The target is the mitochondrial palmitoyl-protein thioesterase ABHD10 from Pseudomonadota, possibly just one domain of it.

Target sequence: MVDNRMENQPPDMFDGPHGQIAYRRRDGAGPGIVWLGGFRSDMLGTKAGFLDQWAQRRSRAFLRFDYSGHGDSSGRFEDGCIGEWATDALTTFDALTDGAQILVGSSMGAWIAALLALQRPARVAGIVFIAPAPDFTERLMWPSFTEEQRQTIEREGRLELPGDYDEPEIITKKLLDDGRRHLVMTGPIAITCPVRILQGMRDTSVPWRHAVEFAELIASNTIEITLTKAGDHRLSTPADLERLASALEQI

Starting minibinder: GLLDEILELLEEIIRLVRELVELIQKILKKRAERRARGFSDEEIEEAESTDEFSRYSDDYTAAERRVRKQLRKIKRALWRLQETVRKLRNQ

Predicted complex (target, then binder):
């Protein structure tokens, strides 16, 4: 159970590259921990809250934040793209952290973590990837569309999918085109710090073999993958969270 | 004035809470319809986690995202109310 007293207070804000960025920061010893959340998520999720409490108990520095268009940050989700969210992360990392950091990136946040580590290699002491979705816009999302849906995106600049609760889901050409400009799985990935990957074998969003291919491309000699046969894309059961804590303790 | 602002915020909060109740009722109705067709609780949870809107979300189903979006609106309104009351007390 996450302690909700801190989450009932307004988050801190700073001026990011695309508007106000909401964040929650804990001072502490290094190396610090930076949470990088997933697509359509926010910094108040189960894994982020668990890590905040884990860091508190160990007096470790911890940072979580919302990308533009997510959570309490400014902007609309539908206006965003991978490059902008990566720039949000880089700007937040540079402004709000000092010294060596361990990145914990989940789903889309694993893609963002990889991009950040490539841009700040001297500042990233290790990475934990959870259900990593690098390149998912080009490798997973685009192939899942019908030809008619692809034509709609190209012609109209967006695809609207009906929602169950009277709110359509919008996928934009901007998201897809920009995603193509930030692919990391096109060759060797020059990440050399220790890496841990946690992946569920029942993940229906990201095939678990995608995580294995990602690991193969990463240059680091210190990389371990934990496959959990019953694990899903969220990896948020108590046992999953114990595995996350163990990965952080060993990295 | 500040009292009028407080009254407007209270009205907004009431409206947002009604919308949340309506949303929860829609979610429960959809789950009940699946149970009536013989789905287990596990099958309902799986369907909610794998639907098109939950895909690539590492934290939330579509229902959870919608509820959390509404809860965030309520939290923001409550924070504005607290700030406005603080201003009134400091007059």
């Amino acid at each position: 159970m996450v302690d909700n007293r801190m989450e009932n207070q307004p988050p801190d804000m700073f001026d990011g590259p695309h508007g106000q960025i909401a964040y929650r920061r804990r001072d502490g010893a290094g190396p610090g921990i930076v949470w990088l959340g997933g697509f359509r998520s926010d910094m108040l999720g189960t894994k982020a809250g668990f890590l905040d409490q884990w860091a508190q108990r160990r007096s470790r520095a911890f940072l979580r934040f919302d990308y533009s268009g997510h959570g309490d940050s400014s902007g609309r989700f539908e206006d965003g793209c991978i490059g902008e969210w990566a720039t949000d992360a880089l700007t937040t990392f540079d402004a709000l952290t000092d010294g060596a950091q361990i990145l914990v990136g989940s789903s889309m946040g694993a893609w963002i973590a990889a991009l950040l580590a490539l841009q700040r290699p001297a500042r990233v002491a290790g990475i934990v990837f959870i259900a990593p979705a690098p390149d998912f816009t080009e490798r997973l999302m685009w192939p899942s569309f019908t030809e008619e849906q692809r034509q709609t995106i190209e012609r109209e600049g967006r695809l609207e999918l009906p929602g169950d609760y009277d709110e359509p889901e919008i996928i934009t050409k901007k998201l897809l085109d920009d995603g193509r400009r930030h692919l990391v799985m096109t060759g060797p990935i020059a990440i050399t710090c220790p890496v841990r990957i946690l992946q569920g074998m029942r993940d229906t969003s990201v095939p678990w073999r995608h995580a294995v291919e990602f690991a193969e491309l990463i240059a680091s000699n210190t990389i371990e993958i934990t496959l959990t046969k019953a694990g899903d894309h969220r990896l948020s059961t108590p046992a999953d969270l114990e595995r996350l804590a163990s990965a952080l303790e060993q990295i | 004035g500040l009292l009028d602002e407080i009254l407007e915020l209270l009205e907004e909060i009431i409206r947002l809470v009604r919308e949340l109740v309506e949303l929860i009722q829609k979610i429960l109705k959809k789950r009940a319809e699946r149970r009536a067709r013989g789905f287990s609780d596990e099958e309902i949870e799986e369907a909610e986690s794998t639907d098109e809107f939950s895909r690539y979300s590492d934290d939330y189903t579509a229902a959870e995202r919608r509820v959390r979006k509404q809860l965030r609106k309520i939290k923001r309104a409550l924070w504005r109310l607290q700030e406005t009351v603080r201003k009134l007390r400091n007059q």

Every structure and every verdict on binding here comes from a computed prediction of the interface, not from a measurement.

## Variant 1

The first swaps in the binder were L to D at position 23 and R to Q at position 66. Both old residues rested against target Y165, and R66 also formed a salt bridge with target E167.

This variant and the starting design were predicted to bind about the same, so the start remained the current lead. D23 sat near the like-charged target D166, which Q66 only grazed. Binder K75 gained a hydrogen bond to the backbone of target E7, possibly offsetting the losses.

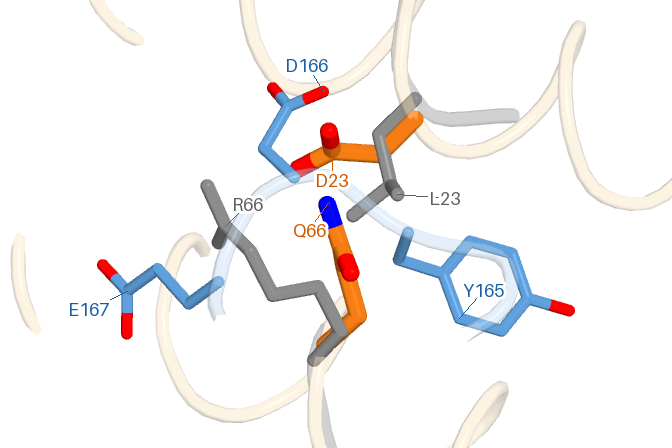
R to Q at 66 and L to D at 23 near target Y165, D166 and E167, with old side chains gray, new ones orange and target residues blue. Only one of the repeated predictions is pictured each time, with dashes for its possible hydrogen bonds; only those that persist from model to model count as bonds in the text.

## Variant 2

Next came S to N at position 57 and A to E at position 62. Loop residue S57 only brushed target F39, H233 and R234, while A62, in helix 4, had no lasting contact.

Predicted affinity improved, and this became the current lead. N57 hydrogen-bonded to the backbone of target F39 and R40. E62 lay along target G163, D164 and Y165, bonding to the D164 backbone despite the shared charge. Both longer side chains reached backbone partners, which may explain the gain, though neither was tested alone.

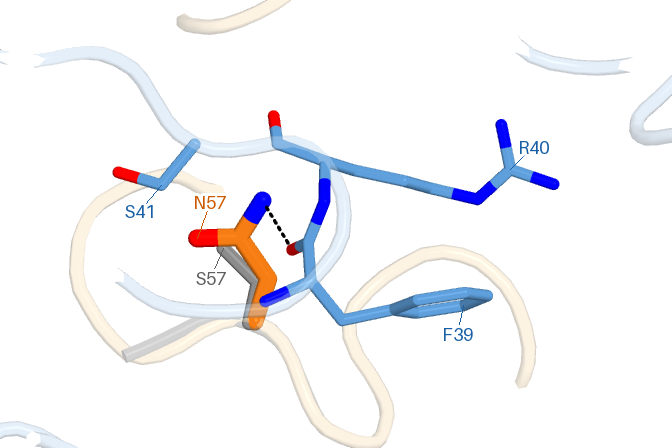
S to N at 57, with target F39, R40 and S41.

## Variant 3

This variant combined T to E at position 61 with R to G at position 65. T61 skimmed target R234, and R65 leaned on target R40 while pairing with E169.

On this prediction, the swaps would make binding far weaker. Neither new residue held a contact, and binder T50 and E52 lost their hold on target T204 and L161. Glycine removed a salt bridge and may have loosened helix 4, but E61 could have contributed too.

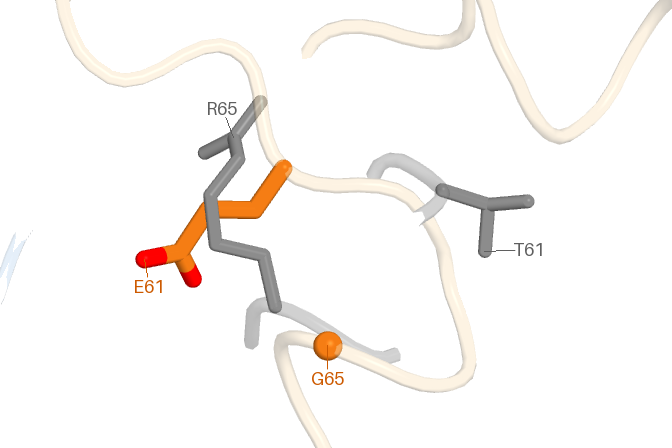
R to G at 65 and T to E at 61, with the old binder laid onto the new pose and no target residue close enough to draw.

## Variant 4

The swaps were E to D at position 52 and R to L at position 66. E52 touched target L161, while R66 contacted target Y165 and formed a salt bridge with E167.

Computed binding held steady, and the current lead stayed. The shorter D52 lost contact, while L66 still lay against target Y165 and E167. As in variant 1, the positive charge at 66 appeared dispensable.

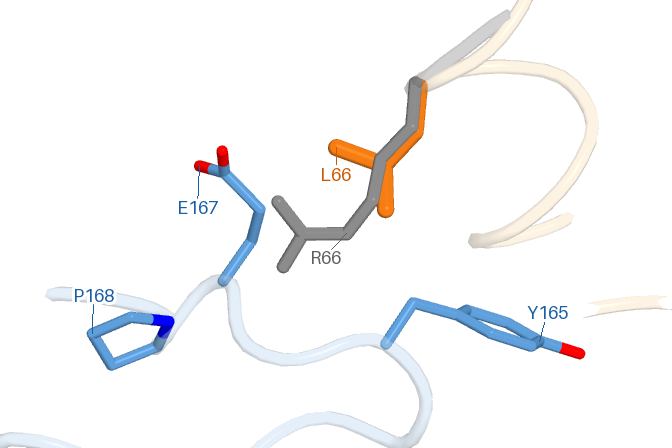
R to L at 66, with target Y165, E167 and P168.

## Variant 5

Four swaps came together: R to E at position 34, E to P at 52, E to D at 62 and R to Q at 66. R34 had paired with target D164, E52 had touched L161, E62 had lain along G163 to Y165, and R66 had engaged Y165 and E167.

The variant's predicted affinity was maintained, leaving the current lead in place. E34 and P52 made no steady contact and D62 just reached target Y165. Q66 kept target Y165 and the E167 backbone, and binder R65 picked up a salt bridge to E167, which perhaps compensated.

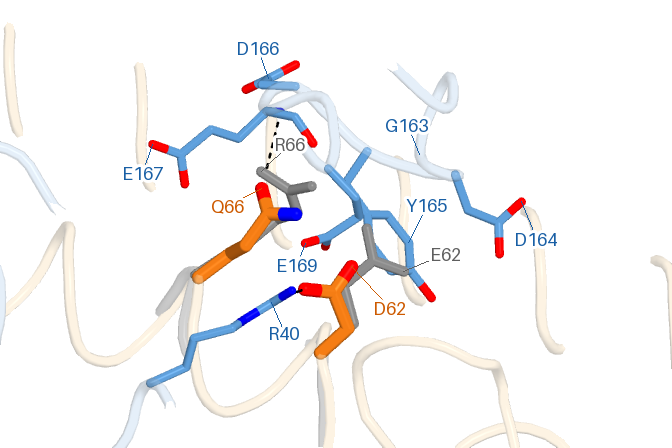
R to Q at 66 and E to D at 62, with target R40, G163 to E167, and E169.

## Variant 6

Around helix 3, the swaps were D to T at position 51, E to I at 52, F to Q at 53 and Y to F at 56. D51 sat near the like-charged target D164, E52 touched L161, and F53 covered P162, G163, P168 and E169. Y56 nestled among target F39, F136, L140 and M141, its hydrogen bonds including one to the M141 backbone.

Against the current lead, this variant was predicted to bind tighter, and it took over with all four swaps. T51 met target E169, and I52 settled against M141, F145, L161 and I171. Q53 hydrogen-bonded to target R40, E169 and the I170 backbone. F56 kept the hydrophobic pocket and added target V206.

The likely reason was better matching: a greasy side chain on a greasy patch, an amide among polar partners, and one repulsion fewer. No single swap could be credited.

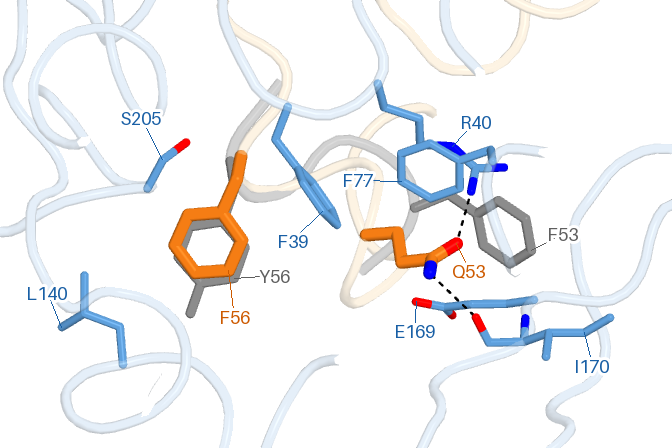
Y to F at 56 and F to Q at 53, with target F39, R40, L140, E169, I170 and S205.

## Variant 7

Here the swaps were K to D at position 69 and R to Q at position 76. These helix 4 residues had formed salt bridges with target E167 and D72, respectively.

Predicted affinity was essentially unaltered, so the current lead stayed. D69 had no steady partner, Q76 hydrogen-bonded to target D72, and binder R72 lost its own bridge to that aspartate. These charge pairs seemed to add little, perhaps because water competed for them.

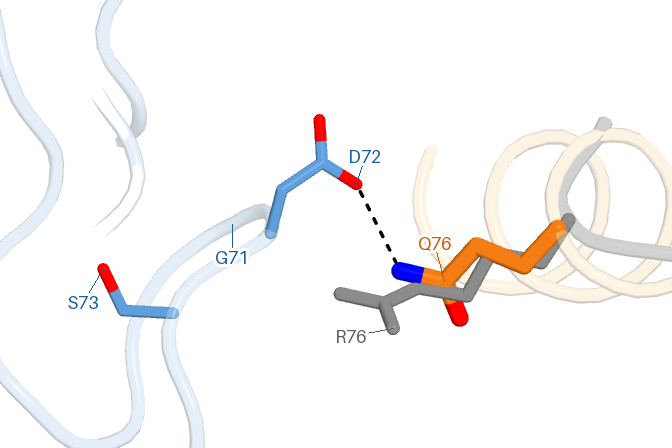
R to Q at 76, with target G71, D72 and S73.

## Variant 8

This variant carried K to H at position 69 and R to Y at position 72. K69 paired with target E167, while R72 bridged target D42 and D72 and lay against G71.

The modelled effect was weaker binding. H69 lost contact, and Y72 touched the same target residues as the arginine but offered only a hydrogen bond to D42. Since variant 7 tolerated losing K69, the missing positive charge between two aspartates was the likelier cause.

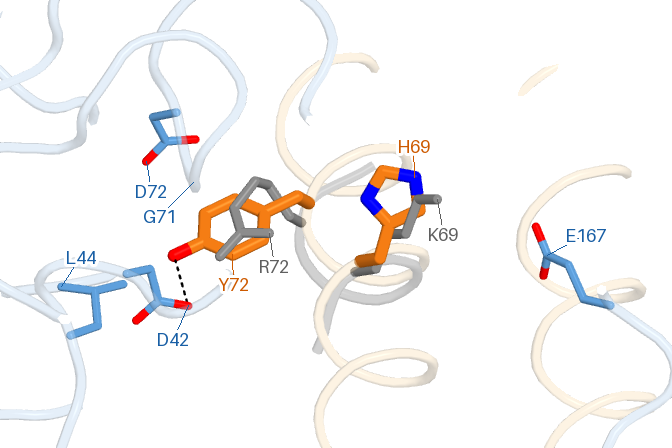
R to Y at 72 and K to H at 69, with target D42, G71, D72 and E167.

## Variant 9

The swaps were E to L at position 45 and D to S at position 58. E45 paired with target R234. Loop residue D58 formed a salt bridge with target K47, hydrogen-bonded to S106 and touched S107.

Expected binding stayed level, and the current lead was kept. L45 made no lasting contact, but S58 preserved the hydrogen bonds to target K47 and S106. A small polar residue apparently sufficed there.

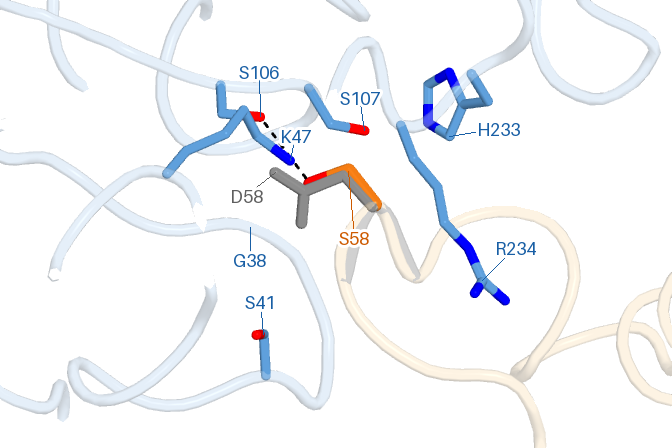
D to S at 58, with target K47, S106, S107 and their neighbours.

## Variant 10

This set was D to E at position 59, R to L at 66, R to H at 68 and K to E at 69. D59 had engaged target S41, K47 and R234, and R66 had contacted Y165 and E167. R68 and K69 had paired with target D42 and E167, respectively.

Computed affinity was about unchanged, so none was carried forward. E59 kept the bridge to target K47 and reached G45 and T46, while L66 stayed on Y165 and E167. H68 hydrogen-bonded to target D42, and E69 paired with R40. Replacement contacts probably balanced those lost.

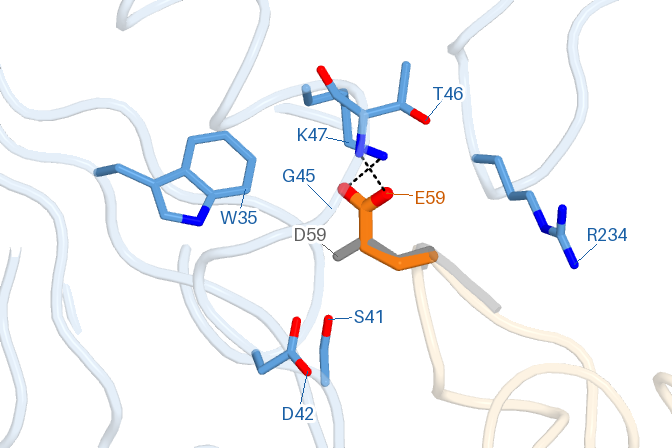
D to E at 59, with target S41, G45, T46, K47 and R234.

## Variant 11

The swaps were A to V at position 63 and K to R at position 69. A63 rested on target Y165, and K69 paired with target E167.

The variant and the current lead were predicted to bind alike, so the lead stayed. V63 and R69 kept those partners, although R69 also approached the positive target R40. Such conservative swaps presumably changed too little to matter.

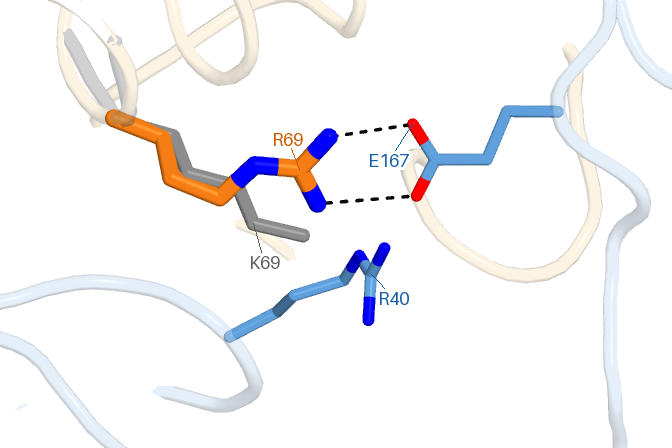
K to R at 69, with target R40 and E167.

## Variant 12

Next were A to F at position 63 and W to Q at position 79. A63 touched target Y165, while W79 spread across target N8, Q9, P10 and P11 and hydrogen-bonded to the N8 backbone.

Predicted affinity was compromised. F63 still contacted target Y165, but Q79 only skimmed P10. Flat aromatic rings stack well on prolines, so losing the tryptophan was a plausible cause, though crowding by F63 could not be excluded.

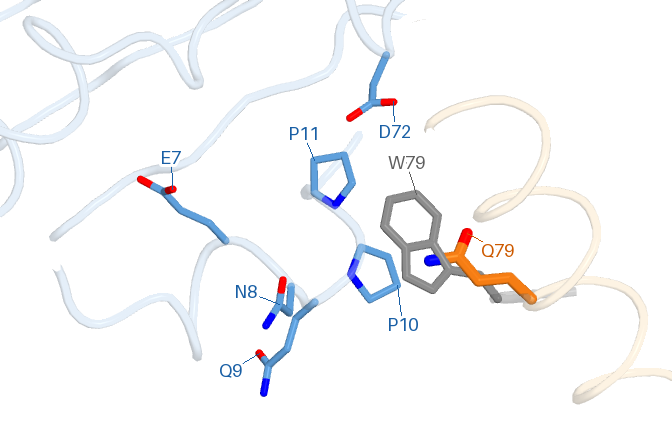
W to Q at 79, with target E7 to P11 and D72.

## Variant 13

The swaps were R to K at position 34, R to D at 66, R to P at 72 and R to K at 76. R34 grazed target D164, and R66 engaged Y165 and E167. Binder R72 bridged target D42 and D72, and R76 also paired with that D72.

By prediction, these swaps would make binding much weaker. K34 gained a bridge to target D164, but D66 faced the like-charged D166, and P72 and K76 scarcely reached target D72. Binder I52 also lost target M141 and F145. A proline disrupting helix 4, lost salt bridges and added repulsion could all have contributed.

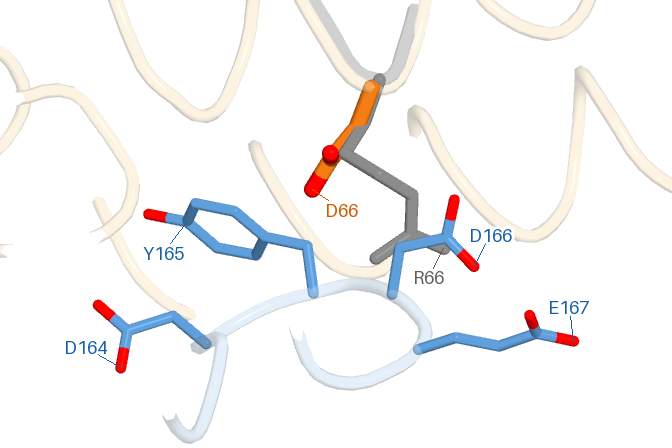
R to D at 66, with target D164 to E167.

## Variant 14

This variant had R to Q at position 34, A to S at 47, I to Y at 52 and E to R at 62. R34 grazed target D164, and A47 had no steady partner. I52 sat against target M141, F145, L161 and I171, and E62 against Y165.

Modelled binding was lower. Q34 and S47 made no lasting contact, while R62 paired with target D164. Y52 kept only target F145 and L161, and binder Q53 lost R40 and I170. The bulky tyrosine may have unseated helix 3, although it was not tested alone.

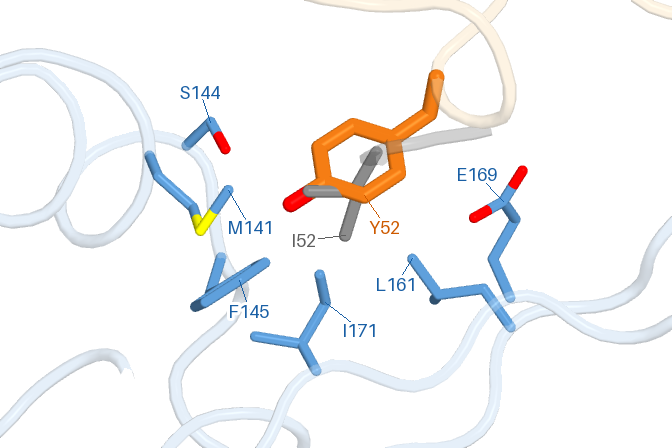
I to Y at 52, with target M141, F145, L161, E169 and I171.

## Variant 15

The swaps were K to H at position 26 and A to M at position 63. K26 paired with target D166, and A63 touched target Y165.

Predicted affinity was roughly maintained, and the current lead stood. H26 traded its salt bridge for contact with target Y165 and a hydrogen bond to the D164 backbone, apparently an even exchange. M63 stayed on target Y165, suggesting room for a flexible side chain.

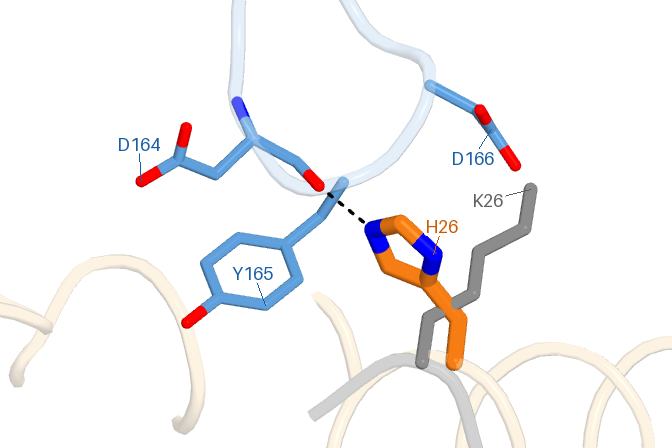
K to H at 26, with target D164, Y165 and D166.

## Variant 16

Here the swaps were I to F at position 27 and D to Q at position 58. I27 lay against target Y165, and D58 engaged target K47, S106 and S107.

This variant was predicted to bind more weakly than the current lead. F27 kept target Y165. Q58 pressed against target K47, S106, S107 and H233, without the salt bridge or the S106 hydrogen bond. Serine had managed without the charge, so the lost hydrogen bond or extra bulk, at either position, seemed the likelier cause.

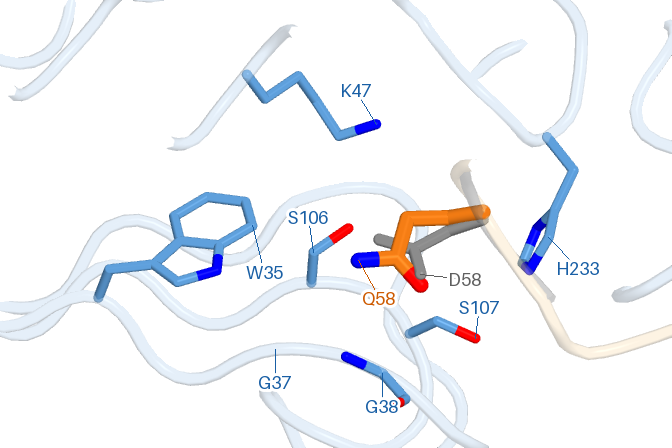
D to Q at 58, with target K47, S106, S107 and H233.

## The final design and what the target wants

The best design overall was variant 6, predicted to bind better than the start through a confidently modelled interface. It carried T51, I52, Q53, F56, N57 and E62.

Final sequence: GLLDEILELLEEIIRLVRELVELIQKILKKRAERRARGFSDEEIEEAESTTIQSRFNDDYTEAERRVRKQLRKIKRALWRLQETVRKLRNQ

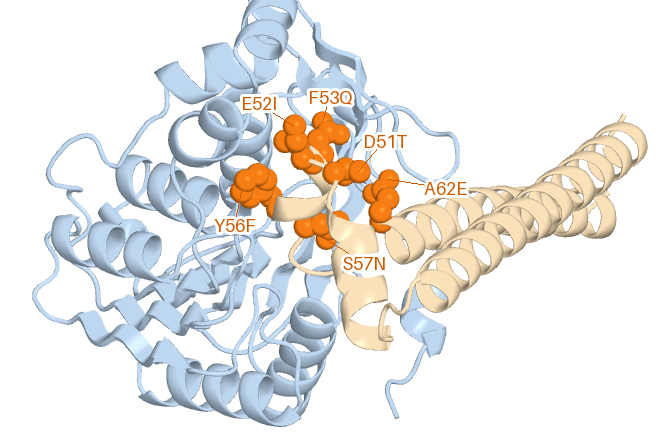
The whole final complex, with the target pale blue, the binder pale orange and side chains that differ from the start as orange spheres.

Since every swap came with others, the lessons for single positions are inferences. The predictions favor a hydrophobic anchor in binder helix 3: isoleucine at 52 against target M141, F145, L161 and I171, and phenylalanine at 56 among target F39, F136, L140 and V206. Beside these, they favor amides at 53 and 57 to hydrogen-bond around target R40, a small polar residue at 58 for target S106, and an acid at 59 for target K47.

Along helix 4, they favor keeping R65, an arginine at 72 near target D42, and W79 on the target's P10 and P11. Binder positions 63, 66 and 69 were more forgiving, and several outlying salt bridges went at no evident cost.

The predictions argue against glycine or proline within helix 4, an aspartate at 66 beside the target's acidic loop, tyrosine at 52, and extra bulk at 27 or 58.